# Tuning an antibody Fv against a TfoX N-terminal domain protein

The target is a TfoX N-terminal domain-containing protein, possibly just one domain of it. The site in question spans helix, strand and loop residues, mostly in the first two thirds of the chain.

Target sequence: MSMPRPDEEMKQFFAAVMPSDPHIHIRPMFGNLAGFINGNMFVGLYGQQIFIRLPEDERSRLVEQEGASLFSPMPGKPMKEYVTLPEQWRETPDTITTWIEQSLQWVSAMPEKIPAKKKPSTKKSKDV

Starting Fv: VH: QVQLVQSGAEVKKPGASVKVSCKASGYTSKFYVMNWMRQAPGQGLEWMGWIFALNSVTTYADKFQGRVTFTLDTSISTAYMELSRLRSDDTAVYYCARIDFGSGPDAYYWGQGTLVTVSS VL: DVVMTQSPLSLPVTLGQPASISCRSSQSLLHFFGPNVLHWYLQKPGQSPQLLIYLASNRDSGVPDRFSGSGSGTDFTLKISRVEAEDVGVYYCMQDLDDRATFGQGTKLEIK

Co-folded model of the target and the binder:
Amino acid sequence: MSMPRPDEEMKQFFAAVMPSDPHIHIRPMFGNLAGFINGNMFVGLYGQQIFIRLPEDERSRLVEQEGASLFSPMPGKPMKEYVTLPEQWRETPDTITTWIEQSLQWVSAMPEKIPAKKKPSTKKSKDV
Amino acid sequence: QVQLVQSGAEVKKPGASVKVSCKASGYTSKFYVMNWMRQAPGQGLEWMGWIFALNSVTTYADKFQGRVTFTLDTSISTAYMELSRLRSDDTAVYYCARIDFGSGPDAYYWGQGTLVTVSS
Amino acid sequence: DVVMTQSPLSLPVTLGQPASISCRSSQSLLHFFGPNVLHWYLQKPGQSPQLLIYLASNRDSGVPDRFSGSGSGTDFTLKISRVEAEDVGVYYCMQDLDDRATFGQGTKLEIK
């Protein structure tokens, strides 16, 4: 199954709405883009959709009151903790940045996600 | 289509540093990753790390952490890999390999390779 | 690091016969977006590597349909339905699921 891909204009738009925090690690993902803080994904671009990770109360408010939707890149499998931001917010990009910053603040408080090879190690038996 | 041209072969002594360049020509975008690999004579490919052009964020393989630095000079469309404190087992062909993210399938490009020989 | 283990490391094949190369990872390569982040490269003698298969099963542009990739999770296979002389070289699997890529050891395909 083929995944949607953003065009150059949408990628440039996504880059422009991202916060300036130097700790944000933006990665390519199968022609799409995702943003990470401390190894935890919090934001991304999936085709023409911008999605963010939020606590349940804020997700519910956005979906019910602002026209956000569940983020479901695989049909029938919505990703918990994520919403797709309303398409019309492209006309008000500062709104997108504000909500990405809310996601960043929340996800930054999560434990650092350590890749397997970076996990703390007990010092081996003495080399002497 | 992007074409990657790497700097020429180098001969270095142990303890020196080497800086390999990788210049892109043709269409370019800031939405790409530049990977660096090496291949010792008669051996397999070894990933050294990557740099994301959009924000210059780097990831280095643990083996090279502390000895390798990736940089970009966007004014001349050139990526650099610098490896310090060279040892004889750093003798290898070093490759840059670029993945561009377009509206269609990702486009993959490889440089021609740069032989670095480390000998006393 | 995710360890990628290829089998066999040396693969002599008669022209026109099928070939199969196995690649195993020390952890699942399944991305939560759905794809398995496993790629296959061919390095022909004296050349830079070239992409054959991306995301486990997708042929890159211009790759003949006698090449196919399959598998998921930790076990992946590259198949050549009928080996041709131009298929000689070293085949590598590579994963880049997280922010750190790793290669398999390589499989040298030769015509016997």

Every structure and binding outcome here is computed, and none has been checked by experiment. Numbering is sequential along each chain and follows no antibody scheme. Binder residues are marked VH or VL, and unmarked residues belong to the target. Each variant is built on and compared with the parent sequence, meaning the best design so far.

## 1. VH F31Y and VL R100D

These changes sit in CDR-H1 and CDR-L3. The starting Fv cannot be placed reliably on the target, so the old contacts are unknown. Predicted affinity roughly matches that of the parent sequence, which stays. VH Tyr31 rests against Lys11 and VL Asp100 against Lys117, but these contacts bring no clear advantage.

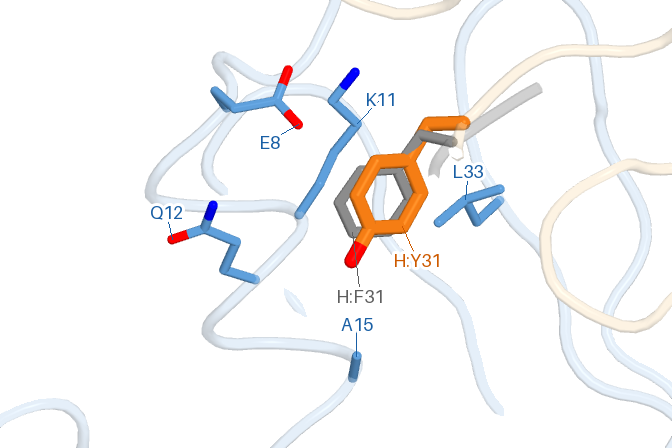
VH F31Y, with the old side chain gray, the new one orange, and target residues Glu8, Lys11, Gln12, Ala15 and Leu33 blue. The close-ups each come from a single predicted structure, whose polar contacts are dashed; the text follows the consensus of the predictions, so the two can differ.

## 2. VH F31Y and VL L55V

The same tyrosine now comes with a shorter side chain in CDR-L2, again with no known prior contacts. The pair yields a looser predicted binder and is dropped. No dependable binding mode emerges to explain why.

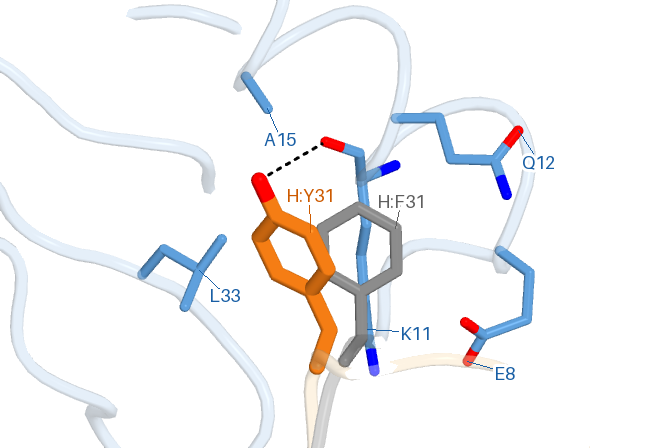
VH F31Y beside Glu8, Lys11, Gln12, Ala15 and Leu33.

## 3. VH F31R and VH D106I

CDR-H1 gains a positive charge and CDR-H3 loses a negative one, at positions whose partners are unresolved. Set against the parent sequence, computed affinity comes out behind. The variant's placement is uncertain too, and neither change can be singled out.

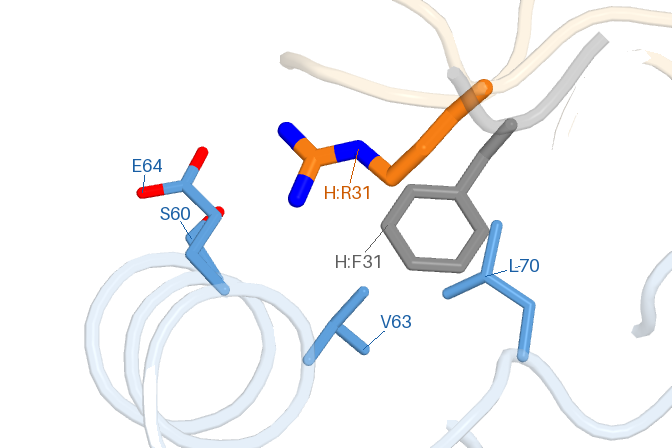
VH F31R near Ser60, Val63, Glu64 and Leu70, with the old binder laid onto the new pose.

## 4. VH F52Y, VL F32I and VL F33E

Three phenylalanines with no assigned contacts change together, one in CDR-H2 and two in CDR-L1. Judged against the parent sequence, the modelled hold is looser. Losing two aromatic rings may remove useful nonpolar surface, though there is no trustworthy pose to confirm it.

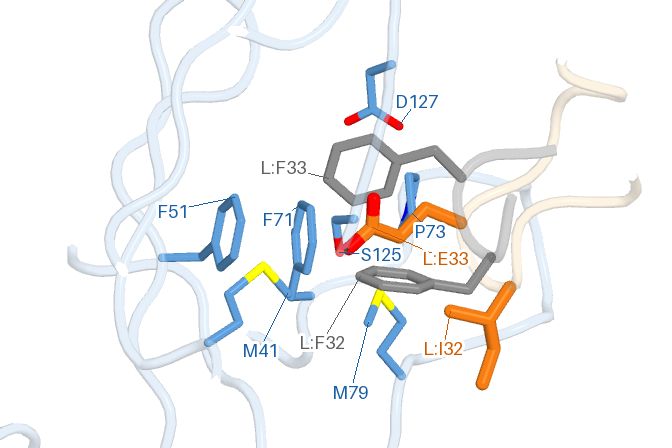
VL F32I and VL F33E with target residues including Met41, Phe51, Phe71, Pro73 and Met79.

## 5. VL G34E

VL Gly34 in CDR-L1, its surroundings still undefined, becomes glutamate. Predicted affinity decreases, and the complex remains unsettled. Glycine allows backbone shapes that other residues resist, so loop strain is one possible cause and the added charge another.

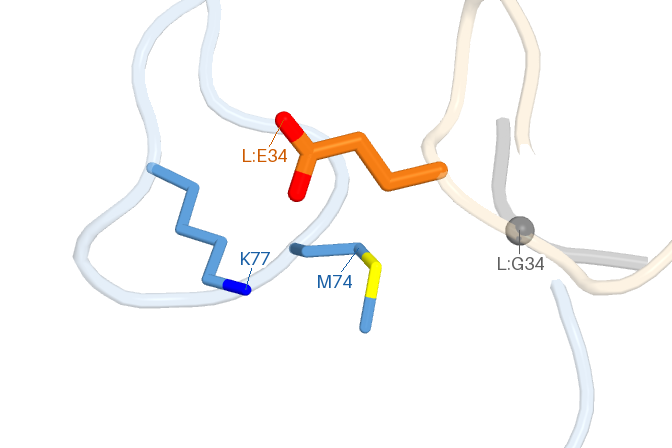
VL G34E near Met74 and Lys77.

## 6. VH N55V and VH S103Y

Small polar residues in CDR-H2 and CDR-H3, neither with established contacts, give way to more hydrophobic ones. This is expected to yield a looser binder than the parent sequence. Without a credible docked arrangement, the loss goes unexplained.

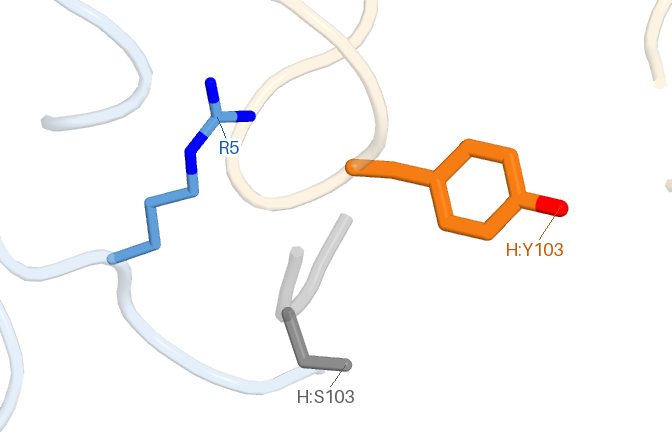
VH S103Y near Arg5, with the old binder superimposed on the new pose.

## 7. VH N55Y and VL D99Y

Tyrosines enter CDR-H2 and CDR-L3, replacing residues whose partners are unknown. Predicted affinity comes out behind, so the starting Fv remains the parent sequence. The pose is again too uncertain to interpret.

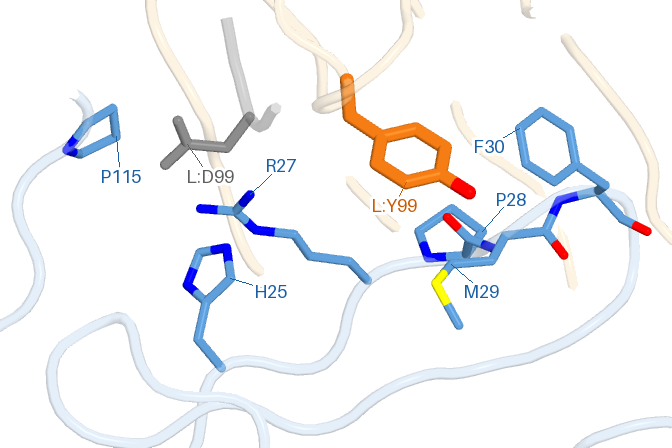
VL D99Y with His25, Arg27, Pro28, Met29, Phe30 and Pro115.

## 8. VH P105W

VH Pro105 in CDR-H3, with no contacts defined, becomes tryptophan. The modelled hold is firmer, and this variant becomes the parent sequence. The Fv now has a credible pose, with VH Trp105 lying against Arg5. An indole is a good partner for arginine, which may help here, although removing proline could also reshape the loop.

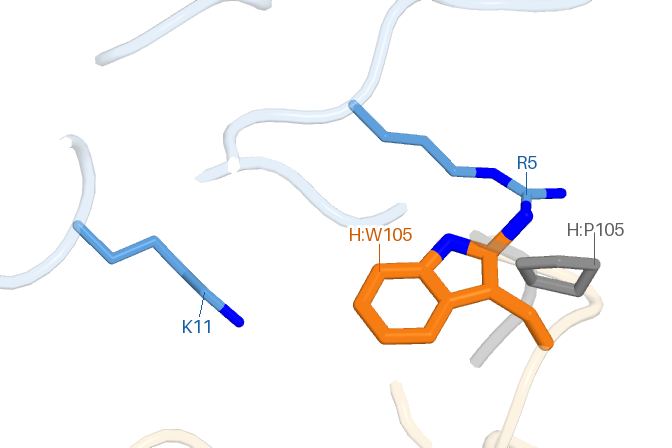
VH P105W beside Arg5 and Lys11.

## 9. VH V57D

VH Val57 in CDR-H2 only grazes His25. With aspartate there, predicted affinity increases, and the change is kept. VH Asp57 lightly touches His25 and Ile26, while VH Trp105 loses its packing against Arg5. A carboxylate plausibly suits the neighboring histidine better than valine does, but such faint contacts do not fully explain the gain.

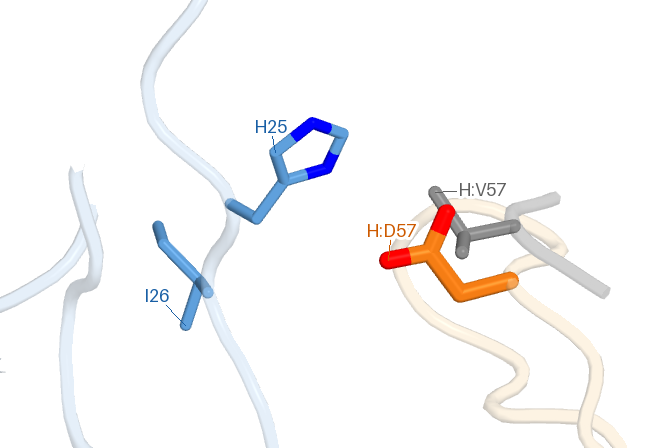
VH V57D beside His25 and Ile26.

## 10. VL H31I

VL His31 in CDR-L1 sits against Met29 and Phe30. Substituting isoleucine yields a looser predicted binder, so histidine stays. VL Ile31 keeps only Phe30, and the pose shifts, with VL Phe33 losing Met79 and VL Pro35 losing Phe30. The flat imidazole probably helps seat the whole loop in a way that a branched side chain cannot.

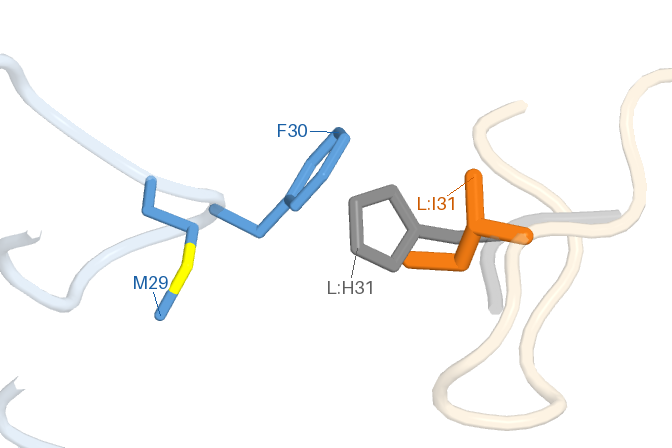
VL H31I beside Met29 and Phe30.

## 11. VH D106P and VL L55Q

VH Asp106 in CDR-H3 forms a salt bridge with Arg5, and VL Leu55 in CDR-L2 leans on Phe30. With both changed, computed affinity comes out about even, and the parent sequence stands. VH Pro106 has no lasting target contact, and VL Gln55 just brushes Met3 and Phe30. Both original interactions look dispensable here, unless the changes offset each other.

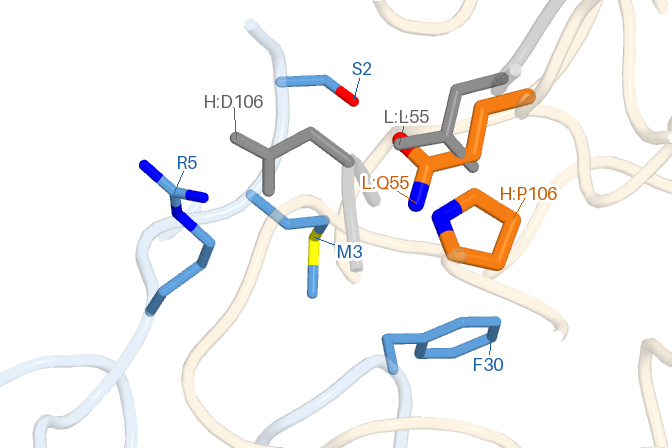
VL L55Q and VH D106P with Ser2, Met3, Arg5 and Phe30.

## 12. VH F101L

VH Phe101 in CDR-H3 makes only glancing contact with Gly31. The leucine variant's predicted hold is firmer, and it becomes the parent sequence.

VH Leu101 packs against Pro28 and Gly31, and its backbone hydrogen-bonds to Lys11. Next door, VH Gly102 gains a backbone-to-backbone hydrogen bond with Gly31. The smaller side chain likely lets the loop approach closely enough for its main chain to take part.

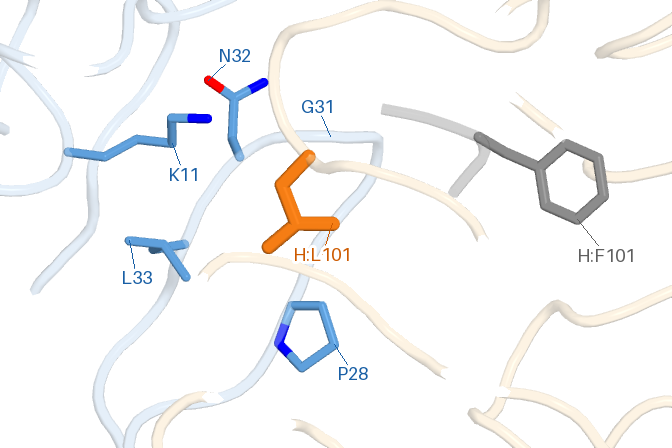
VH F101L with Lys11, Pro28, Gly31, Asn32 and Leu33, the old binder overlaid on the new pose.

## 13. VH L54Y, VH W105P and VL D96N

VH Leu54 in CDR-H2 skims Ile26, VH Trp105 skims Arg5, and VL Asp96 in CDR-L3 has no stable target contact. Predicted affinity increases with the three changes, and all are carried forward.

VH Tyr54 lies against Ala15 and Ile26, and VH Asp57 gains a hydrogen bond to His25. The restored VH Pro105 hardly reaches Arg5, and VL Asn96 remains unengaged. The tyrosine's reach across helix and strand is the most visible explanation, but no variant isolates it. Tryptophan at VH 105 appears unnecessary in this background.

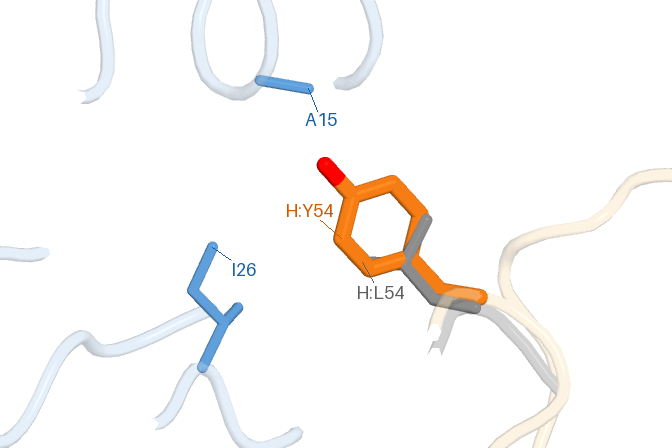
VH L54Y beside Ala15 and Ile26.

## 14. VH D57V

VH Asp57, which packs against His25 and hydrogen-bonds to it, returns to valine. Modelled affinity comes out behind, so aspartate stays. VH Val57 makes no persistent contact, and its side chain cannot hydrogen-bond. Together with variant 9, this tests the swap in both directions and suggests that His25 favors a polar partner.

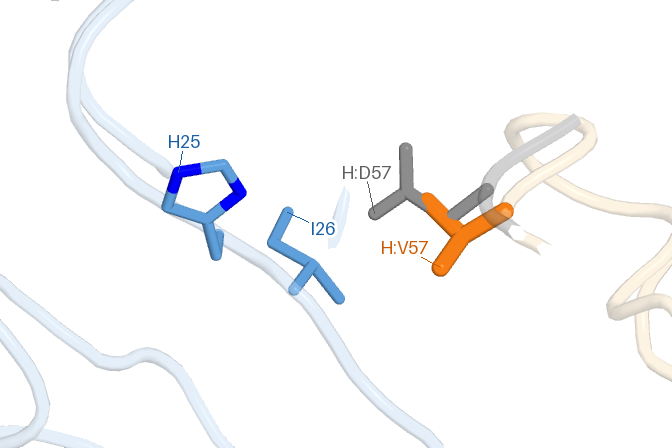
VH D57V beside His25 and Ile26.

## 15. VH F52L, VL G34T and VL R100F

VH Phe52 covers Ile26, Arg27, Pro28 and Leu33, while VL Gly34 grazes Met74 and VL Arg100 rests on Lys117. Judged against the parent sequence, the triple variant's predicted hold is far looser, and it is discarded.

The pose shifts, and VH Leu52 retains only Ile26. VL Thr34 meets Met3 and Phe30, VL Pro35 loses Met3, and VL Phe100 contacts Lys117 and Lys118. Losing the broad ring at VH 52 is a plausible cause, but so is replacing VL Gly34, which also fares poorly in variant 5.

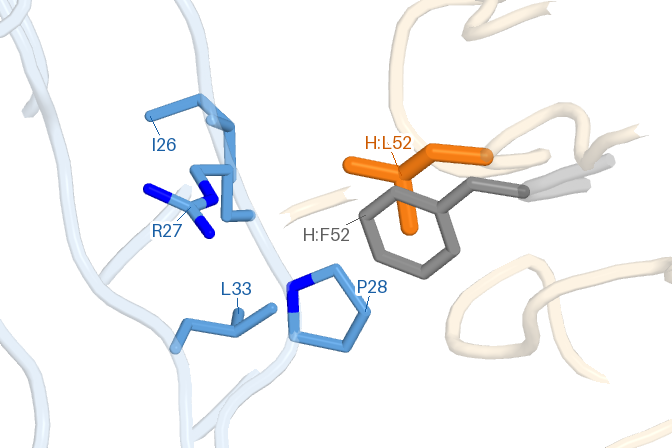
VH F52L with Ile26, Arg27, Pro28 and Leu33.

## 16. VL D98Y

VL Asp98 in CDR-L3 has no consistent target partner. With tyrosine there, predicted affinity about matches that of the parent sequence, which is retained. VL Tyr98 finds no partner either, probably explaining the tolerance. Elsewhere, VH Asp106 gains a salt bridge with Arg5 and VL Leu55 loses its packing on Phe30.

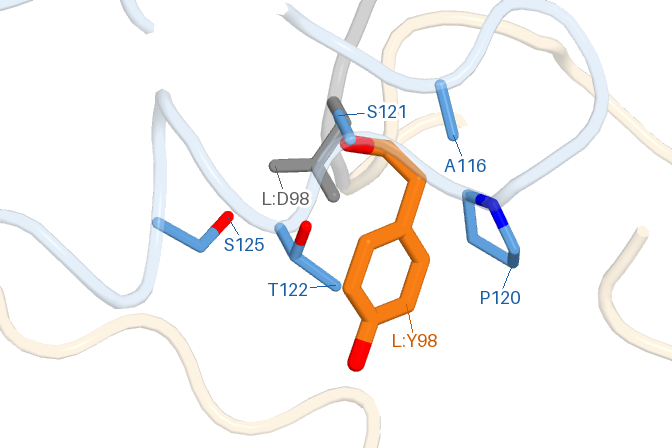
VL D98Y with Ala116, Pro120, Ser121, Thr122 and Ser125.

## 17. VH G104K and VL V37A

VH Gly104 in CDR-H3 makes no regular target contact, and VL Val37 in CDR-L1 sits against Phe30. Changing both yields a tighter predicted binder, and both changes are kept.

VH Lys104 packs along Arg5, presumably through its aliphatic stretch, since both are positive. VL Ala37 still meets Phe30, while VL Phe32 gains Met29 and VL Phe33 loses Met79. The benefit could come from the lysine's reach, from alanine giving CDR-L1 room to settle, or from both.

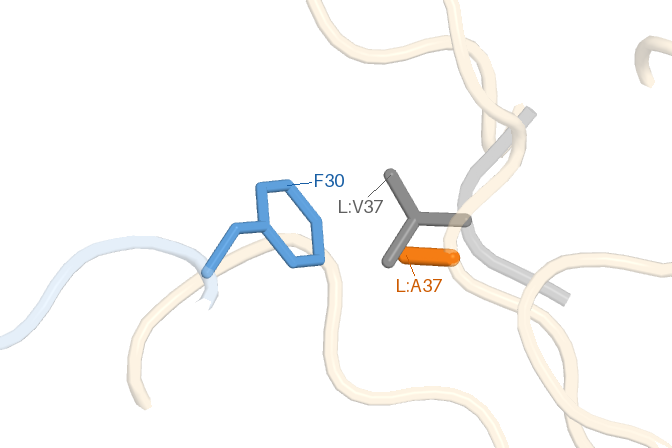
VL V37A beside Phe30.

## The best design and what the target wants

Variant 17 is the best overall, with a confidently modelled interface and far better predicted binding than the start. It carries VH L54Y, V57D, F101L and G104K, plus VL V37A and D96N.

Final Fv: VH: QVQLVQSGAEVKKPGASVKVSCKASGYTSKFYVMNWMRQAPGQGLEWMGWIFAYNSDTTYADKFQGRVTFTLDTSISTAYMELSRLRSDDTAVYYCARIDLGSKPDAYYWGQGTLVTVSS VL: DVVMTQSPLSLPVTLGQPASISCRSSQSLLHFFGPNALHWYLQKPGQSPQLLIYLASNRDSGVPDRFSGSGSGTDFTLKISRVEAEDVGVYYCMQNLDDRATFGQGTKLEIK

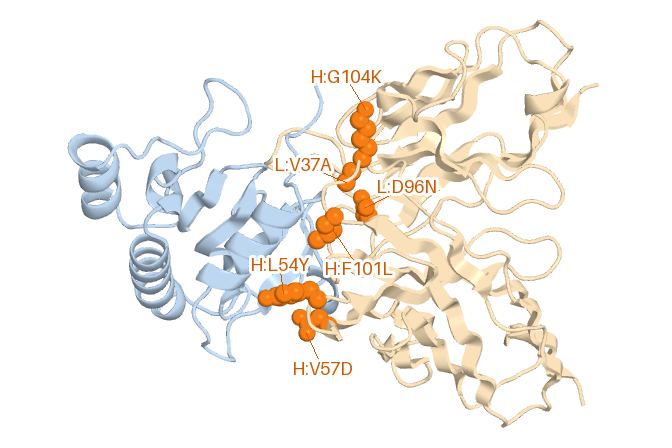
The final complex, with the target pale blue, the binder pale orange, and side chains that differ from the start as orange spheres.

The predictions favor a binder that grips the target's His25 to Leu33 stretch with both chains. On VH, that means nonpolar packing around Pro28 from VH Val33, Trp50, Phe52 and Leu101, with leucine preferred to phenylalanine at VH 101 and the CDR-H3 backbone close enough to bond to Lys11 and Gly31. The rings of VH Phe31 and VH Tyr54 cover the nearby helix, and VH 103 to 105 meet Arg5. Polar groups complete this side: VH Asp57 bonds to His25, the best-supported preference, while VH Asn55 bonds to the Ile26 backbone and VH Tyr27 and VH Ser29 to Glu8.

On VL, the favored design uses flat rings. VL His31, Phe32 and Phe33 gather around Met29 and Phe30, with VL Phe33 extending to Tyr46, Phe51, Phe71 and Pro73. VL Ala37 and VL Leu55 add aliphatic contact with Phe30.

The predictions disfavor valine at VH 57, isoleucine at VL 31 and glutamate at VL 34, each tested alone. Replacing VH Phe52, VH Asn55 or the CDR-L1 phenylalanines also looks risky, though that evidence comes only from combined changes.